# Substitutions in a nanobody against an acyl carrier protein

Target, acyl carrier protein from Actinomycetes: MTTQAGAPEAAEAEDHVLRTIRKVISEIARIEPEELQLDSPVSGLRNVDSIILLEIVVRTEVELDIEIDEQDLFDISTVRDFLGFCRNATASKD

Starting nanobody, numbered sequentially along the chain: QVQLVETGGGLVQPGGSLRLSCTASGFTVSKYYMTWYRQAPGKQRELVAVILRKSGGTNYTDSVRGRFTISRDNTKNMVYLQMNSLKPEDTAVYYCNVMAGDSWGQGTQVTVSS

Here is the predicted structure of the unmutated complex.
């Protein structure tokens, strides 16, 4: 009997939104994609100050064709937070 | 078609001031995060200042914070960069754009030299 207990969150590897976030952060902050987990910081990353964080957000908006609410920008702490805001913005387009 | 025209550059002594202007056409500046970038010889373009589309809040790279001020005039569809306390390290071609944009103007040269 085989169970799938303990499987990592496969959604992070297969999710278009998550893949885009990791790509943009990796390119701008020059961090290897494998270093970026859901609980990894975004605003606390090396090479990411407050203006670079805005560049990450805007580049992600362009790639995903979404608009993140400006009030949510101050709440981006982790990749998981950012992913949630991006998914919410994607759903709001409909 | 999108056009961005930067003006106001020039030669200035250290400690001096310049005001750059950006005239945008083909889009409404207040609908975008408008930015100033600069490019020094042999270096990549770097982000200098941004003004947010809704709140009009501003942010700056650390090397210019407190010396440069970005602003916009939505009625004229223009963006400005007030540069005070200029240093030789600020020497570059300055460009305005939407953040993450790929349509560039000619830029305006700022040279800070004794």
């Amino acid at each position: 009997m085989t169970t799938q207990a303990g499987a990592p969150e496969a959604a992070e590897a297969e999710d278009h939104v998550l893949r885009t976030i990791r790509k943009v952060i990796s390119e701008i902050a020059r961090i290897e994609p494998e270093e970026l987990q859901l609980d990894s910081p975004v605003s606390g990353l090396r090479n990411v100050d407050s203006i670079i964080l805005l560049e990450i957000v805007v580049r992600t908006e362009v790639e995903l064709d979404i608009e993140i609410d400006e009030q949510d920008l101050f709440d981006i702490s982790t990749v998981r937070d950012f992913l949630g805001f991006c998914r919410n913005a994607t759903a709001s387009k409909d | 078609q999108v056009q961005l025209v930067e003006t106001g550059g020039g030669l200035v002594q250290p400690g001096g001031s310049l005001r750059l202007s950006c005239t945008a056409s083909g889009f409404t500046v207040s609908k975008y995060y408008m930015t100033w970038y600069r490019q020094a010889p042999g270096k990549q373009r770097e982000l200098v200042a941004v003004i947010l589309r809704k709140s009009g809040g501003t942010n700056y790279t650390d090397s210019v914070r407190g010396r440069f001020t970005i602003s916009r005039d939505n009625t004229k569809n223009m963006v400005y960069l007030q540069m005070n306390s200029l240093k030789p390290e600020d020497t570059a071609v300055y460009y305005c754009n939407v953040m993450a944009g790929d349509s560039w103007g000619q830029g305006t040269q700022v040279t800070v030299s004794s």

All structures and outcomes described here were predicted by computation, and none was measured experimentally.

## 1. K54Q and A100W

With K54Q and A100W, computed binding went up. In the binder's CDR3, Ala100 had rested against target Arg59, whereas the larger Trp100 also reached Ile28, Glu55 and Val58 and hydrogen-bonded to the Glu55 backbone. In CDR2, Gln54 kept contact with target Glu70 but lost the lysine's salt bridge to Glu67. The added packing probably outweighed that loss, and both substitutions were carried forward.

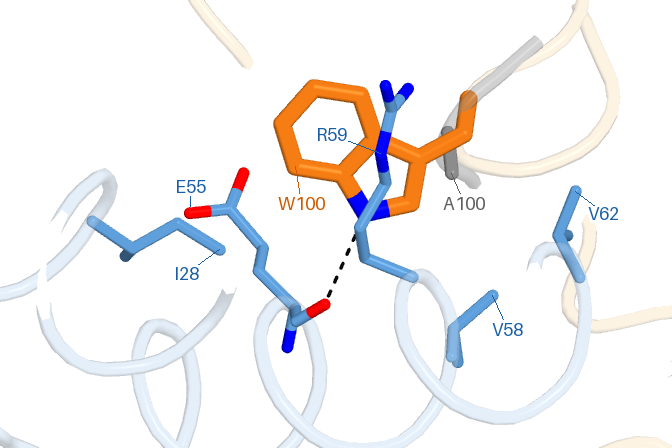
A100W is shown with the old side chain in gray, the new one in orange, and target Ile28, Glu55, Val58 and Arg59 in blue. Only one of the repeated predictions is pictured each time, with dashes for its possible hydrogen bonds; the description keeps to bonds found in a majority of the models.

## 2. R53Q and S55G

R53Q and S55G sent computed binding sharply down, leaving no reliable bound structure. In CDR2, Arg53 had formed a salt bridge with target Glu61 and contacted Glu67, Ile68 and Glu70, while Ser55 had hydrogen-bonded to Glu70. Removing a positive charge and a hydroxyl probably deprived this acidic patch of partners.

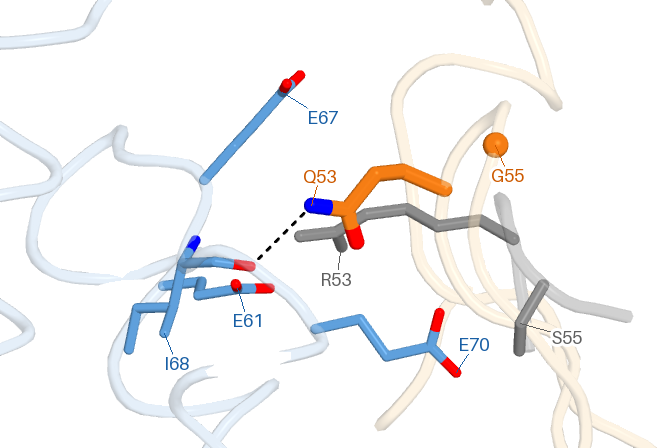
R53Q and S55G are shown with target Glu61, Glu67, Ile68 and Glu70.

## 3. L52H and R53S

Computed binding fell steeply with L52H and R53S, and the nanobody could not be placed with confidence. Binder Leu52 had lain against target Leu54. Serine lacks the reach and charge with which binder Arg53 had engaged target Glu61, so loss of the arginine, shared with trial 2, was a plausible cause.

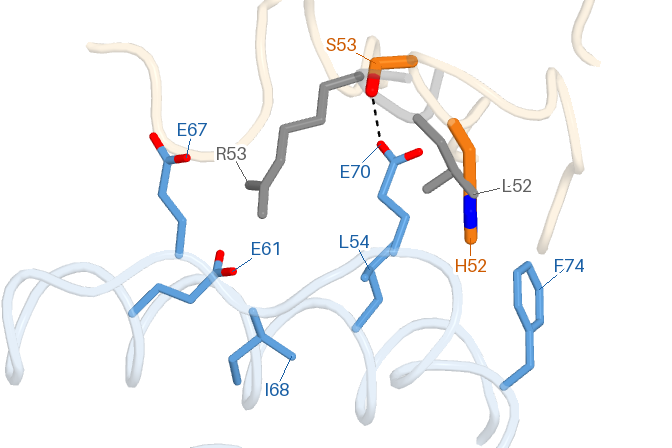
L52H and R53S are shown with target Leu54, Glu61, Glu67 and Glu70.

## 4. L52H and S55T

When L52H was paired with S55T, computed binding went up. Binder His52 kept the contact with target Leu54 and added Glu70. Binder Thr55 preserved the serine's hydrogen bonds to Glu70 and, with an extra methyl group, also packed against it. Tyr33 in CDR1 gained a hydrogen bond to the same glutamate. Both substitutions were kept, and the result pointed to R53S as the likelier liability in trial 3.

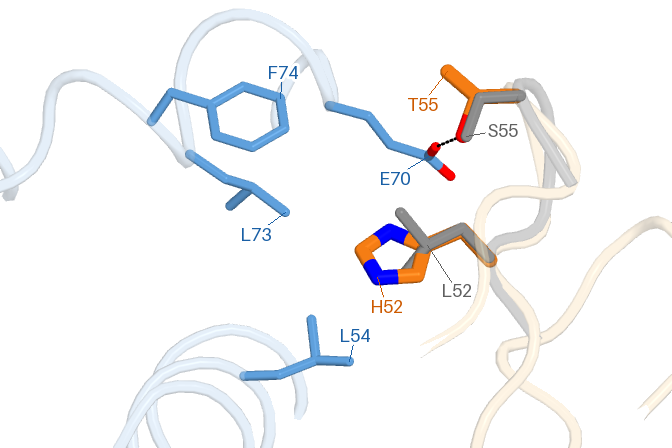
L52H and S55T are shown with target Leu54, Glu70, Leu73 and Phe74.

## 5. V50L and N59F

V50L with N59F lowered computed binding greatly. In CDR2, Val50 had touched target Leu54, and Asn59 had hydrogen-bonded to target Ser50 while resting on Ile51. Two larger side chains may have crowded this helical surface, although no dependable complex was available to show it.

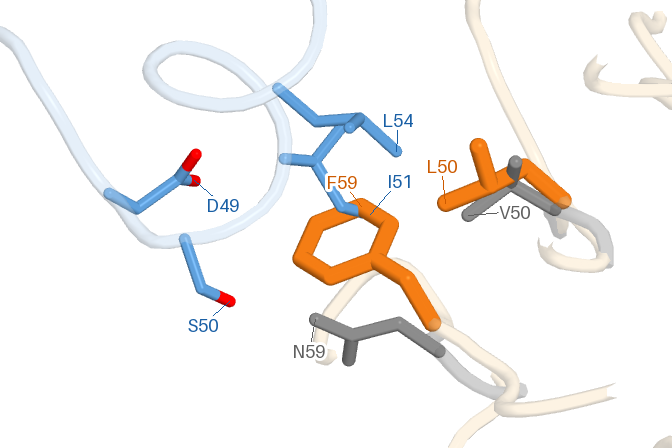
V50L and N59F are overlaid on the earlier design's pose, beside target Ser50, Ile51 and Leu54.

## 6. Q54S and W100A

After Q54S and W100A, computed binding went down. Binder Ser54 still hydrogen-bonded to target Glu70, but Ala100 only grazed target Val58, Arg59 and Val62, giving up the tryptophan's broad packing and hydrogen bond. That was probably the main cost, although binder His52 also lost contact with Glu70.

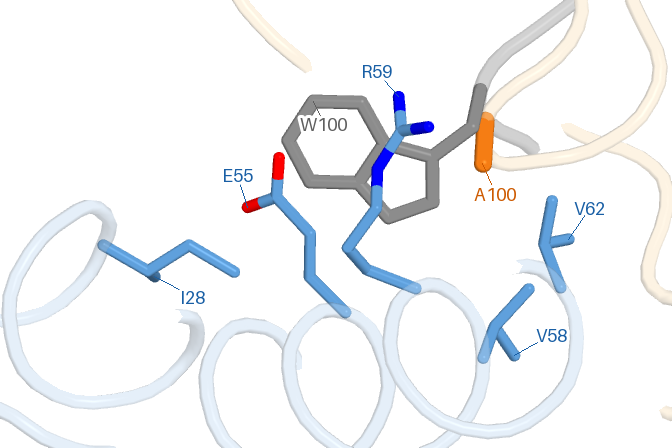
W100A is shown with target Ile28, Glu55, Val58, Arg59 and Val62.

## 7. Y33N, V50K and Q54R

Together, Y33N, V50K and Q54R drove computed binding far down and left the binding geometry uncertain. Binder Asn33 lacked the ring that had covered target Leu54, Val58 and Glu70, and Lys50 put a charge where valine had met the hydrophobic Leu54. Either could have been costly, as could replacing binder Gln54, a partner of Glu70.

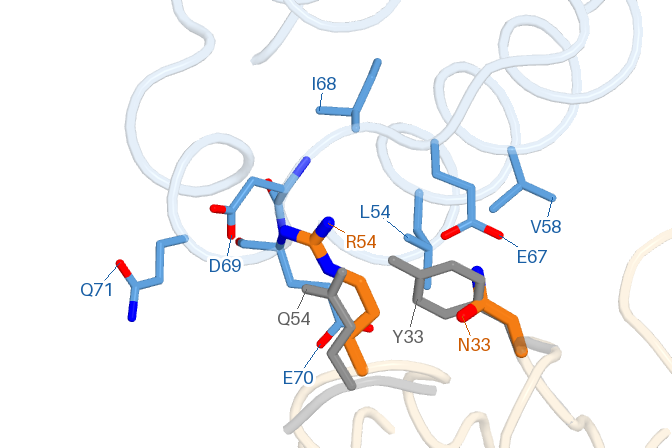
Y33N and Q54R are overlaid on the earlier design's pose, beside target Leu54, Val58, Glu67 and Glu70.

## 8. H52Y, G57L and N59D

Computed binding rose with H52Y, G57L and N59D. In CDR2, Gly57 had made no stable contact, whereas Leu57 reached target Phe74. Binder Tyr52 still lay against target Leu54 and Glu70, and Asp59 kept the hydrogen bond to target Ser50 and the contact with Ile51. The new hydrophobic contact offered the simplest explanation, though it was not tested alone. This variant became the best design so far.

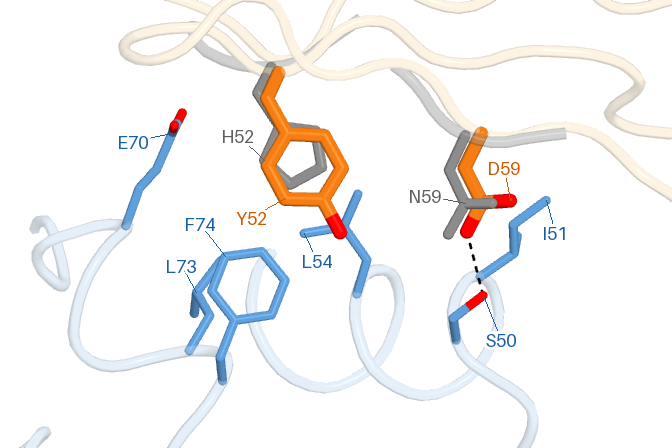
H52Y and N59D are shown with target Ser50, Ile51, Leu54, Glu70 and Phe74.

## 9. Y52I and Q54N

Y52I and Q54N brought computed binding down. Binder Ile52 no longer reached target Leu54, and the shorter Asn54 retained only part of the glutamine's hold on target Glu70. Binder Tyr33 also lost Leu54 and Glu70, suggesting that the substitutions disturbed how neighbouring residues were seated.

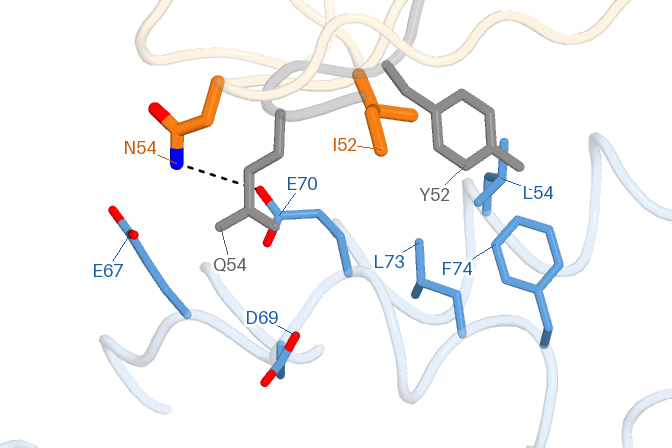
Y52I and Q54N are shown with target Leu54, Glu67 and Glu70.

## 10. Y52L, Q54K and W100A

Restoring three starting residues through Y52L, Q54K and W100A lowered computed binding. Binder Lys54 and Arg53 formed salt bridges with target Glu67, but Ala100 kept only target Arg59, and binder positions 33, 50 and 52 all lost target Leu54. The added charge pairing apparently could not replace the lost packing.

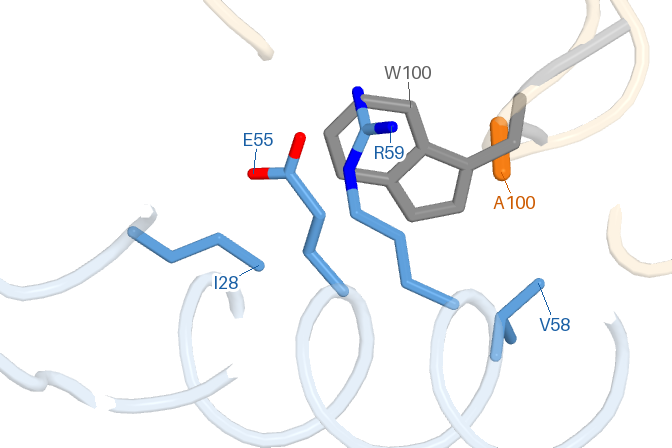
W100A is shown with target Ile28, Glu55, Val58 and Arg59.

## 11. Y52V and D59N

With Y52V and D59N, computed binding dropped sharply. Binder Asn59 still hydrogen-bonded to target Ser50, though it left Ile51. The small Val52 lost target Leu54, and binder Tyr33 lost both Leu54 and Glu70. The resemblance to trial 9 suggested that a branched aliphatic side chain was a poor replacement for the ring at position 52.

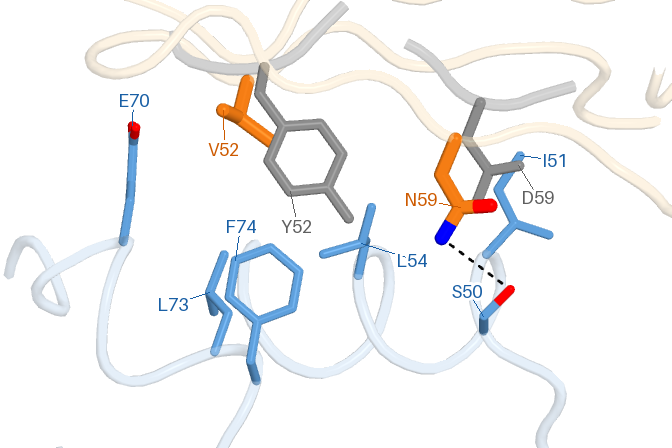
Y52V and D59N are shown with target Ser50, Ile51, Leu54 and Glu70.

## 12. Y33V and L57A

Computed binding went far down after Y33V and L57A. Binder Val33 retained target Leu54 but lost the tyrosine's contacts with Val58 and Glu70, including its hydrogen bond. Binder Ala57 fell short of target Phe74. Both truncations removed packing, and both may have contributed.

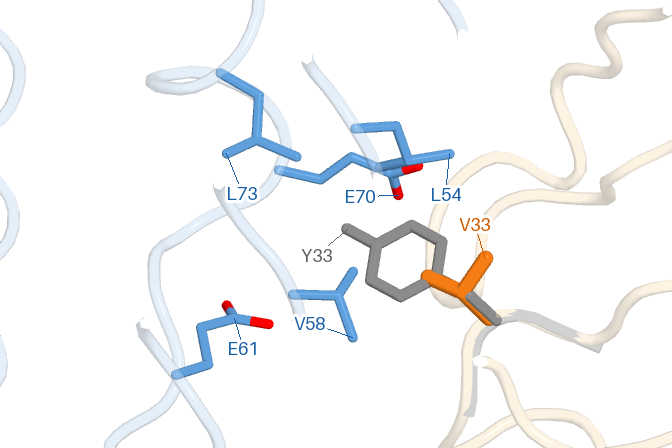
Y33V is shown with target Leu54, Val58 and Glu70.

## 13. R53K and D59F

R53K and D59F reduced computed binding. Binder Lys53 paired with target Glu67 instead of Glu61 and lost the arginine's hydrogen bond to the Ile68 backbone. Binder Phe59 lay against target Ser50 and Ile51 without the aspartate's hydrogen bond. Although binder Tyr52 gained target Phe74, the specific polar contacts appeared to matter more.

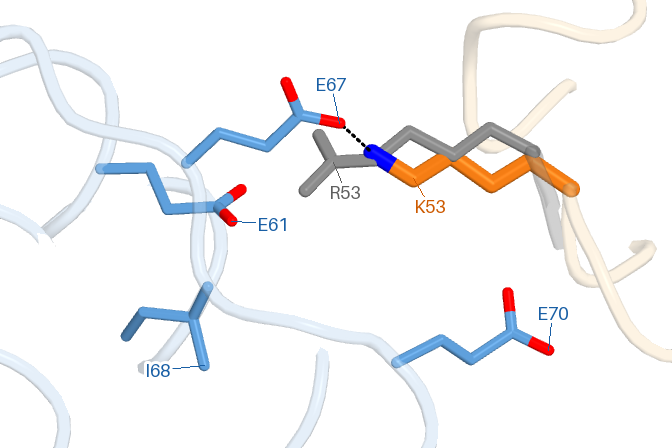
R53K is shown with target Glu61, Glu67, Ile68 and Glu70.

## 14. Y52N and M99R

Y52N and M99R caused a large fall in computed binding, and no trustworthy complex emerged. Met99 in CDR3 had lain across target Leu54, Glu55 and Val58. Arginine may have suited that partly hydrophobic surface poorly despite the glutamate, while binder Asn52 lacked the ring that had also covered Leu54.

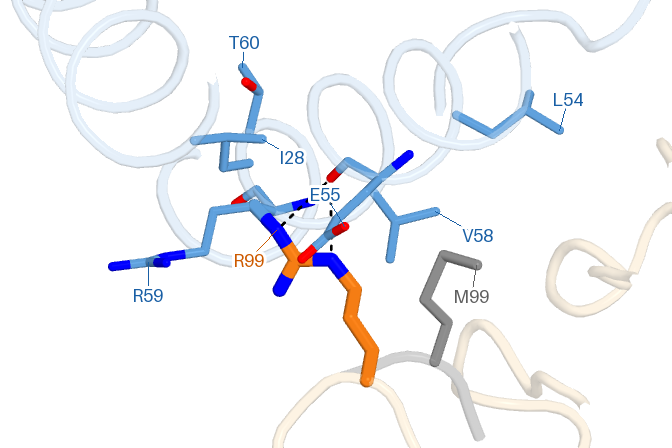
M99R is shown with target Leu54, Glu55, Val58 and Arg59.

## 15. Y52M and M99L

Computed binding went steeply down with Y52M and M99L. Both new side chains touched the same target residues as before, so their own contacts did not explain the drop. Indirect effects were possible, since binder Tyr33 and Gln54 lost hydrogen bonding to target Glu70, the latter only in part, and binder Leu57 lost target Phe74.

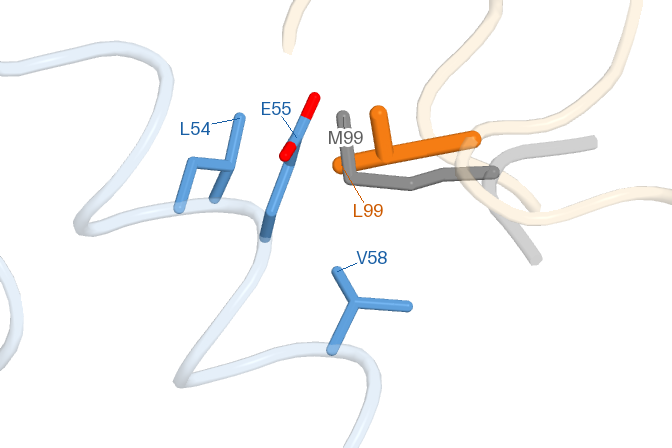
M99L is shown with target Leu54, Glu55 and Val58.

## 16. Y33M and T55D

Y33M combined with T55D took computed binding far down, with no reliable placement of the nanobody. Binder Tyr33 and Thr55 had both hydrogen-bonded to target Glu70. Methionine offers no hydroxyl, and aspartate would probably repel the glutamate.

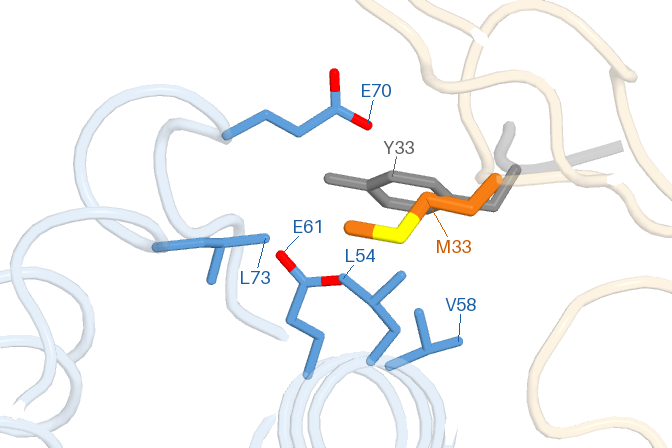
Y33M is shown with target Leu54, Val58 and Glu70.

## 17. Q54N and W100Q

Following Q54N and W100Q, computed binding went down. Binder Gln100 kept target Val58 and Arg59 but lost Ile28 and Glu55, while Asn54 no longer hydrogen-bonded to the backbone of target Glu70. Like alanine, glutamine at position 100 seemed unable to cover the surface that tryptophan had spanned.

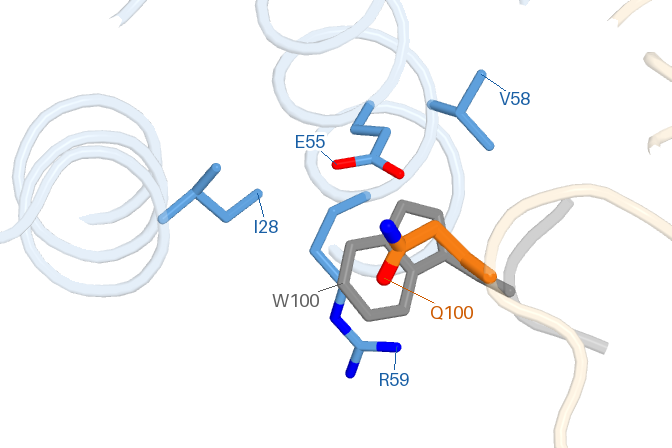
W100Q is shown with target Ile28, Glu55, Val58 and Arg59.

## Final design and what the predictions favored

The best design overall came from trial 8, with computed binding far above that of the start. It carried L52Y, K54Q, S55T, G57L, N59D and A100W.

Final nanobody: QVQLVETGGGLVQPGGSLRLSCTASGFTVSKYYMTWYRQAPGKQRELVAVIYRQTGLTDYTDSVRGRFTISRDNTKNMVYLQMNSLKPEDTAVYYCNVMWGDSWGQGTQVTVSS

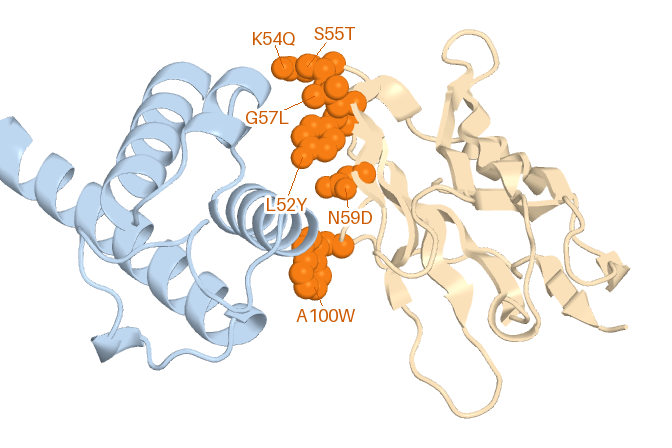
The final complex is shown with the target in pale blue, the binder in pale orange, and side chains that differ from the start as orange spheres.

Against the target's helices, the predictions favored large aromatic and hydrophobic side chains. Binder Trp100 spanned target Ile28, Glu55, Val58 and Arg59, with the flexible Met99 beside it. Binder Tyr33 and Tyr52 each bridged target Leu54 and Glu70, and Leu57 reached target Phe74.

At the acidic patch, they favored binder Arg53 pairing with target Glu61, and neutral hydrogen-bond donors, Gln54 and Thr55, around target Glu70. Binder position 59 appeared best served by a small polar residue able to hydrogen-bond to target Ser50.

The predictions disfavored variants that replaced binder Tyr33, Arg53, Met99 or Trp100, removed the ring at position 52, enlarged Val50, or placed an acid at position 55. Extra salt bridges to target Glu67 did not rescue lost packing. Because every trial combined substitutions, these preferences for individual positions remained inferences.